# Designing a minibinder for an L7Ae-like protein

The target is the ribosomal protein L7Ae-like RNA K-turn-binding protein from the Terrabacteria group.

Target sequence: MDKILSNLGLCARARGLVDGTDIVCSQMADHKIKLVFLAKDASENTKKKIRNKANYYNVEVQESYSSIELSSAIGKENRMVVGISNESFLKILKK

Starting binder: MSAEEILSKFDPETRKEIEEIKYDAKQMGLTKEEWKFLAVQIVKSREKNPKKREKYIKLINQLP

The two are predicted to dock like this:
Amino acid sequence: MDKILSNLGLCARARGLVDGTDIVCSQMADHKIKLVFLAKDASENTKKKIRNKANYYNVEVQESYSSIELSSAIGKENRMVVGISNESFLKILKK
Amino acid sequence: MSAEEILSKFDPETRKEIEEIKYDAKQMGLTKEEWKFLAVQIVKSREKNPKKREKYIKLINQLP
């Protein structure tokens, strides 16, 4: 498994992330999101929504992984959007 | 205090999660500081009683 995806799984188990388009957008507006993973196979509407919100709130978006890769890493199904909620989790993720 | 003595003070489900995150974090090359940070976050999310939560965090920091 990719190192970033494996570390994402550790963050999920430590409750360091949120998933779901609406939840991630809401928490970006609350300045609680440090990085967003957006599935490269998400719908164009989902991509537009996430990209626009992230640009407005100055949040980095990473689009290198598919929904299957993201969902498997966090132990869920059909997840298009994952947000990292803490700077310390972000540091662990980028190791 | 030995790792077993410390771990015996957690409820079984919390102990299991701490042991699993420690093992997996070590396989990923994370430092002791890093896996303990993850373990602390698990306790913060699971344990709602503030005094028990504080006790558990202190125990994690004592783990070898």
């Amino acid at each position: 498994m990719d190192k970033i995806l494996s570390n994402l799984g550790l963050c999920a188990r430590a409750r360091g992330l949120v998933d779901g388009t609406d939840i991630v957008c809401s928490q970006m507006a609350d300045h609680k999101i440090k990085l967003v993973f957006l599935a490269k196979d998400a719908s164009e509407n989902t991509k537009k929504k996430i990209r626009n919100k992230a640009n407005y709130y100055n949040v980095e978006v990473q689009e290198s992984y598919s929904s299957i890769e993201l969902s498997s890493a966090i132990g869920k199904e059909n997840r298009m959007v994952v947000g990292i909620s803490n700077e310390s989790f972000l540091k662990i993720l980028k190791k | 205090m030995s790792a077993e003595e410390i771990l015996s003070k957690f409820d079984p489900e919390t102990r299991k999660e701490i042991e699993e995150i420690k093992y997996d974090a070590k396989q990923m090359g994370l430092t002791k500081e890093e896996w303990k940070f993850l373990a602390v976050q698990i306790v913060k999310s699971r344990e709602k009683n503030p005094k028990k939560r504080e006790k558990y965090i202190k125990l994690i920091n004592q783990l070898p």

All structures and binding outcomes here are computational estimates, and none has been measured.

## Step 1: p.Asp24Asn

Problem: Is p.Asp24Asn predicted to bind at least as well as the parent, our best design so far?

Solution: No, it falls far short. Asp24, in binder helix 2, forms a salt bridge with target Arg13. Asparagine keeps the size but removes the charge, and no reliable pose emerges, suggesting that the charge matters.

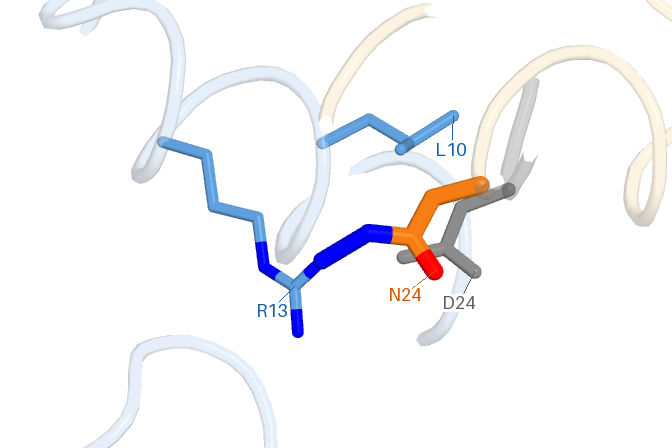
p.Asp24Asn near target Leu10 and Arg13, with the old side chain gray, the new one orange and target residues blue. The close-ups each come from a single predicted structure, whose polar contacts are dashed; the discussion ignores those that don't recur across predictions.

## Step 2: p.Asp24Ala/p.Leu38Ile

Problem: What is the predicted verdict on p.Asp24Ala/p.Leu38Ile?

Solution: Much weaker binding, with an uncertain pose. Alanine cannot form the salt bridge, while isoleucine reshapes a helix 3 side chain that rests against target Leu10, Ala14, Phe89 and Ile92. Either could be responsible.

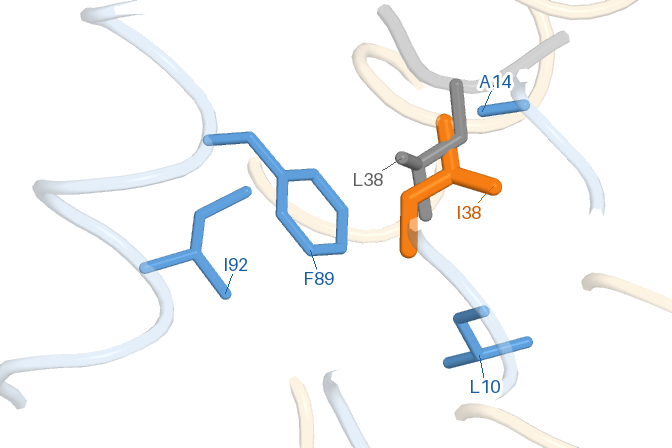
p.Leu38Ile with target Leu10, Ala14, Phe89 and Ile92.

## Step 3: p.Glu20Ser

Problem: Is p.Glu20Ser bad news for predicted binding?

Solution: No, it is neutral. Glu20 in binder helix 2 only grazes target Arg13. Serine hydrogen-bonds to that arginine without apparent benefit, so the parent stays.

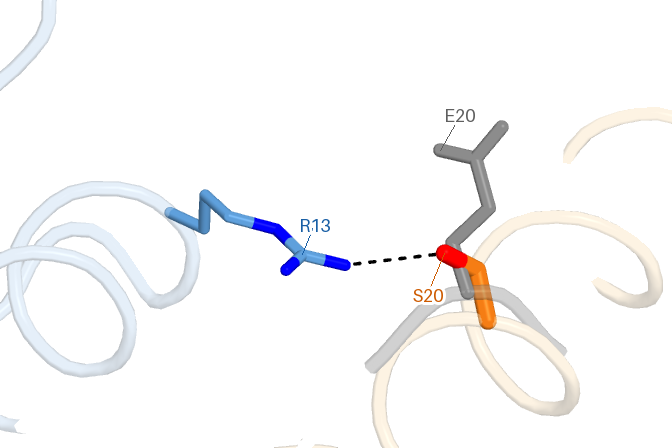
p.Glu20Ser beside target Arg13.

## Step 4: p.Glu34Asn

Problem: Does p.Glu34Asn undermine the parent's modelled binding?

Solution: Yes, severely. Glu34 in binder helix 3 lies against target Lys95 and pairs with its charge. Shorter, neutral asparagine cannot make that salt bridge, which may explain why no convincing complex appears.

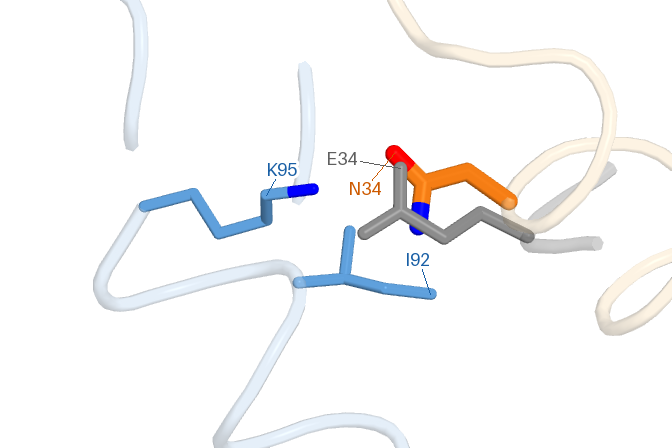
p.Glu34Asn with target Ile92 and Lys95.

## Step 5: p.Glu34Pro

Problem: Does p.Glu34Pro reach the parent's predicted standard?

Solution: No, it misses widely and has no dependable pose. Proline also removes the charge facing target Lys95 and may strain the helix. The lost salt bridge is the likely common cause at this position.

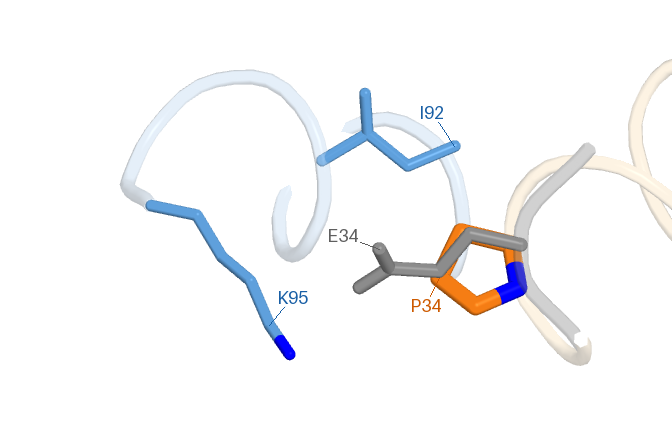
p.Glu34Pro with target Ile92 and Lys95.

## Step 6: p.Gln41Leu/p.Ser45Phe

Problem: How does p.Gln41Leu/p.Ser45Phe fare in prediction?

Solution: Unfavorably: binding weakens and the pose is doubtful. In binder helix 3, Gln41 contacts target Ala14 and Phe89, and Ser45 contacts target Arg15. Both become hydrophobic and position 45 grows much bulkier, but their effects cannot be separated here.

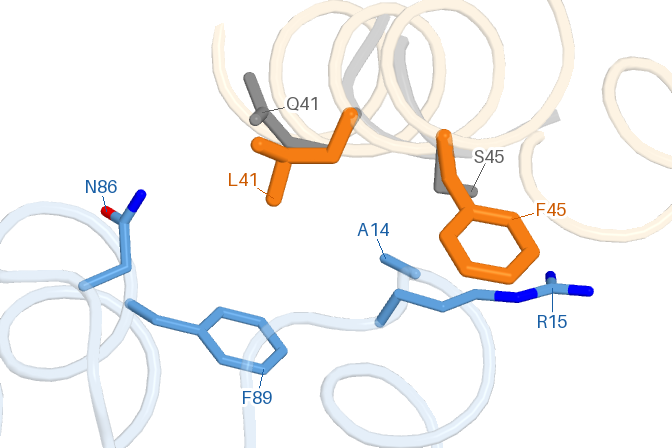
p.Gln41Leu/p.Ser45Phe with target Ala14, Arg15, Asn86 and Phe89.

## Step 7: p.Ile42Thr

Problem: Does predicted binding suffer with p.Ile42Thr?

Solution: Yes, badly. Ile42 in binder helix 3 covers target Ala14. Smaller, more polar threonine probably suits that methyl group poorly, and the binder finds no clear placement.

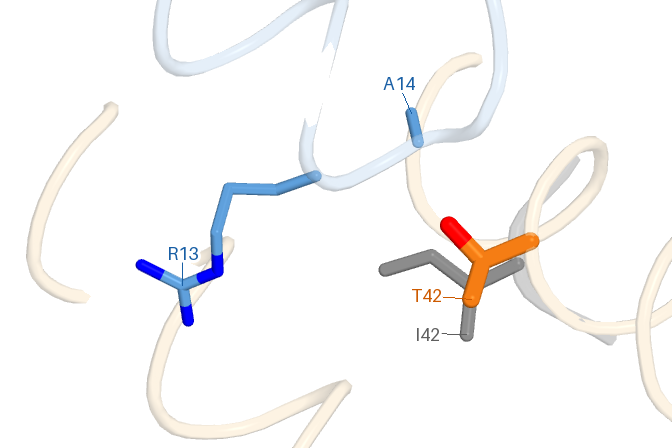
p.Ile42Thr with target Arg13 and Ala14.

## Step 8: p.Phe37Leu/p.Ile42Gln

Problem: Does p.Phe37Leu/p.Ile42Gln erode the parent's predicted binding?

Solution: Yes, greatly, leaving no trustworthy pose. Phe37 in binder helix 3 lies against target Ser88, Phe89 and Ile92, and leucine offers less surface. Glutamine again makes position 42 polar. Both plausibly weaken hydrophobic packing.

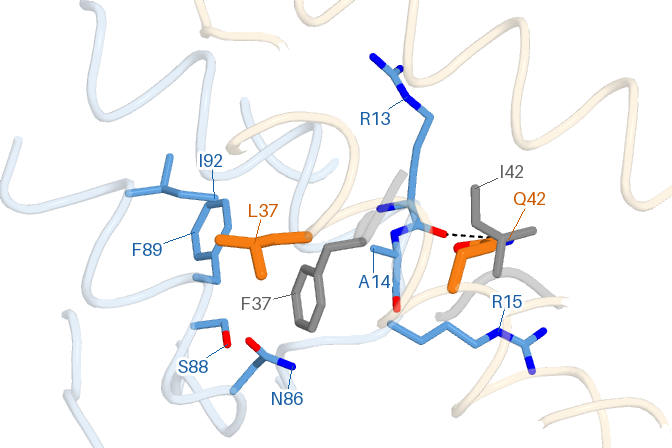
p.Phe37Leu/p.Ile42Gln with target Arg13, Ala14, Arg15, Asn86, Ser88, Phe89 and Ile92.

## Step 9: p.Asp24Glu/p.Phe37Ile

Problem: Is p.Asp24Glu/p.Phe37Ile expected to match the parent?

Solution: No, it falls short. Binder Glu24 keeps the salt bridge to target Arg13 and adds packing, while Ile37 retains phenylalanine's three partners. Binder Gln41 even gains a hydrogen bond to target Asn86. These contacts do not explain the decline.

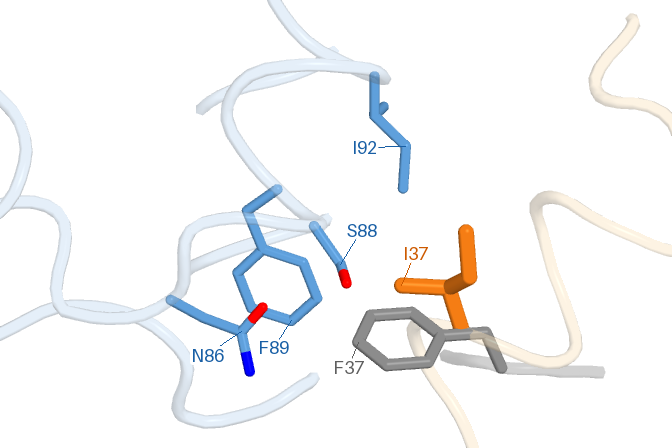
p.Phe37Ile with target Asn86, Ser88, Phe89 and Ile92.

## Step 10: p.Met28Glu/p.Asn61Gly

Problem: What is the computed verdict on p.Met28Glu/p.Asn61Gly?

Solution: Favorable: binding strengthens, and this becomes the parent. Met28 in binder helix 2 touches target Lys3, Ser6 and Leu10. Glutamate keeps the last two contacts and engages Lys3 through a salt bridge and a backbone hydrogen bond. Position 61, in helix 4, has no lasting target contact before or after. The charge pair is a plausible explanation, though neither substitution is tested alone.

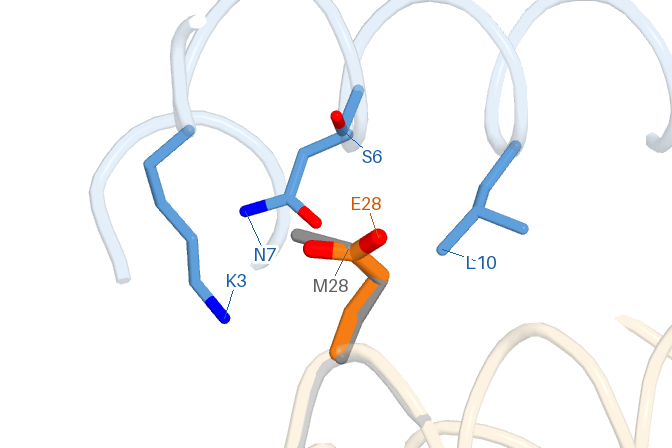
p.Met28Glu with target Lys3, Ser6, Asn7 and Leu10.

## Step 11: p.Ile21Val/p.Gly29Tyr

Problem: Is p.Ile21Val/p.Gly29Tyr bad news in the model?

Solution: Yes, binding drops sharply and the pose is unresolved. Ile21 in binder helix 2 leans on target Leu10 and Arg13, and valine has less reach. Binder Gly29 just brushes target Lys3 and Lys95 from a loop that may not accommodate tyrosine. Either could contribute.

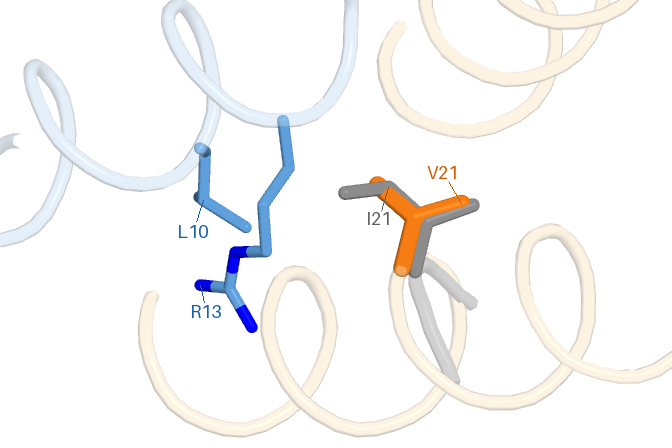
p.Ile21Val with target Leu10 and Arg13.

## Step 12: p.Gln41Leu

Problem: Does p.Gln41Leu alone undermine predicted binding?

Solution: Yes, it does. Leucine keeps glutamine's contact with target Ala14 but loses Phe89. Binder Phe37 picks up target Asn86, while binder Leu38 loses target Ile92. Glutamine's longer, unbranched stem may fit this spot better.

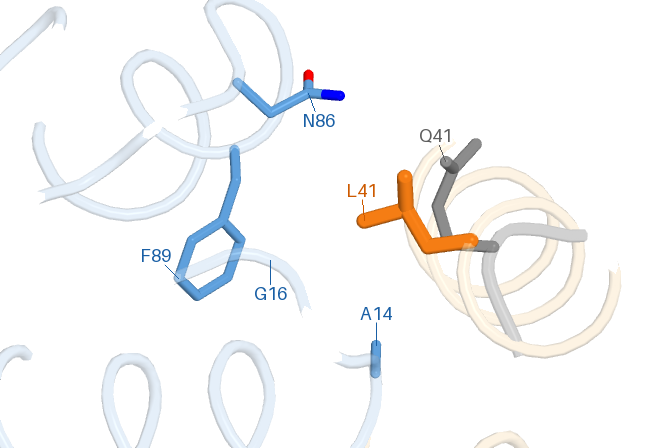
p.Gln41Leu with target Ala14, Gly16, Asn86 and Phe89.

## Step 13: p.Leu38Phe/p.Gln41His

Problem: Does p.Leu38Phe/p.Gln41His clear the parent's bar in prediction?

Solution: No, it lands far below, without a credible pose. Binder Leu38 and Gln41 both touch target Ala14 and Phe89, and Leu38 also reaches Ile92. Two rigid rings may crowd this patch, though neither can be singled out.

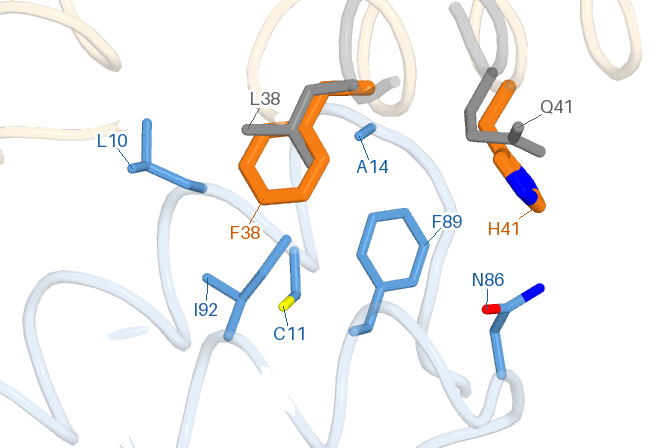
p.Leu38Phe/p.Gln41His with target Leu10, Cys11, Ala14, Asn86, Phe89 and Ile92.

## Step 14: p.Ile60Val

Problem: What is the modelled verdict on p.Ile60Val?

Solution: Stronger binding, so the substitution is carried forward. Neither isoleucine nor the smaller valine makes persistent target contact from binder helix 4, so the contacts leave this gain unexplained.

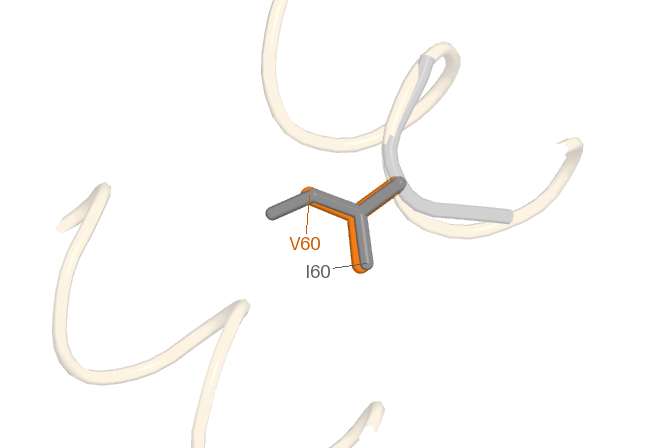
p.Ile60Val, with no target residue close enough to draw.

## Step 15: p.Ser45Ala

Problem: Does p.Ser45Ala hurt predicted binding?

Solution: No, binding rises, and this becomes the parent. Both side chains rest against target Arg15, so no new contact accounts for it. Alanine stays small and favors helices, which may steady binder helix 3.

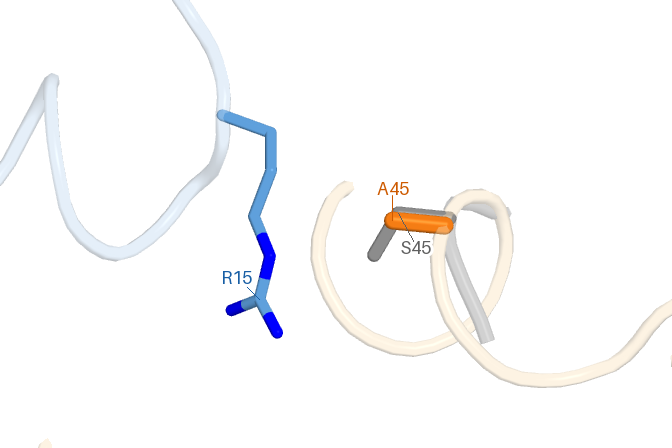
p.Ser45Ala beside target Arg15.

## Step 16: p.Glu20Ser/p.Ile21Val

Problem: Does p.Glu20Ser/p.Ile21Val compromise the parent's expected binding?

Solution: Yes, and the parent stays. Binder Ser20 replaces a glancing contact with hydrogen bonds to target Arg13, one involving backbone. Val21, however, scarcely reaches target Leu10 and Arg13, where isoleucine packs. Since p.Glu20Ser is neutral on an earlier parent, lost packing is the likelier cause.

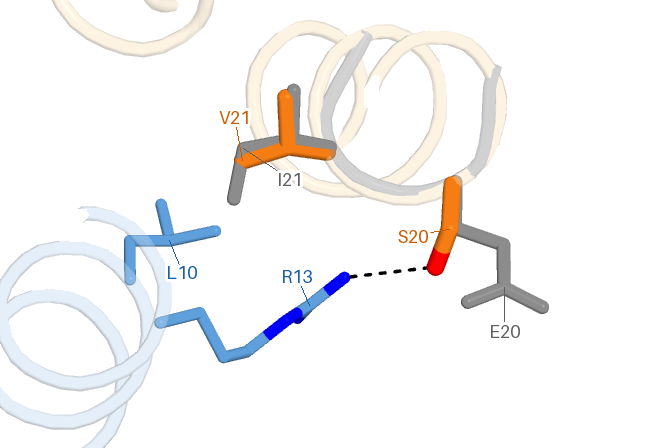
p.Glu20Ser/p.Ile21Val with target Leu10 and Arg13.

## What the target wants

The best design carries p.Met28Glu/p.Ser45Ala/p.Ile60Val/p.Asn61Gly. It is predicted to bind far better than the starting binder, with a confidently modelled interface.

Final binder: MSAEEILSKFDPETRKEIEEIKYDAKQEGLTKEEWKFLAVQIVKAREKNPKKREKYIKLVGQLP

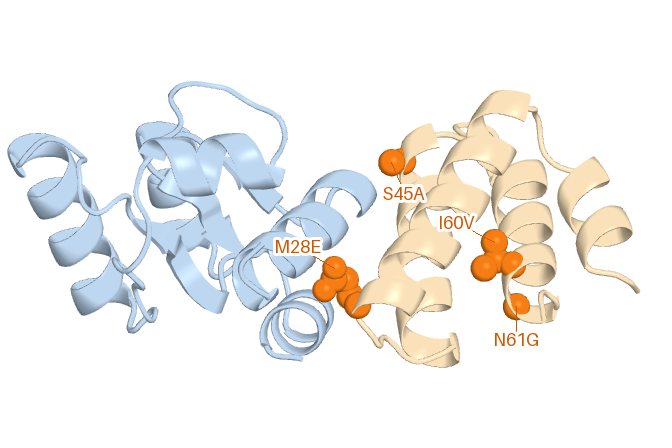
The final complex, with the target pale blue, the binder pale orange and substituted side chains as orange spheres.

The predictions favor acidic binder residues facing the target's positive charges: Asp24 with Arg13, Glu34 with Lys95 and probably Glu28 with Lys3. Binder Glu17 also pairs with target Arg15, while binder Arg46 sits near that like charge, but neither position is tested.

They also favor keeping binder Ile21, Leu30, Phe37, Leu38 and Ile42 over the largely hydrophobic surface of target Leu10, Ala14, Phe89 and Ile92. Glutamine suits binder position 41, and small alanine suits 45.

On these predictions, avoid neutralizing binder positions 24 or 34, making 42 polar or putting leucine at 41. Paired substitutions suggest further caution about shrinking 21, replacing the ring at 37 or adding rings at 29, 38, 41 or 45.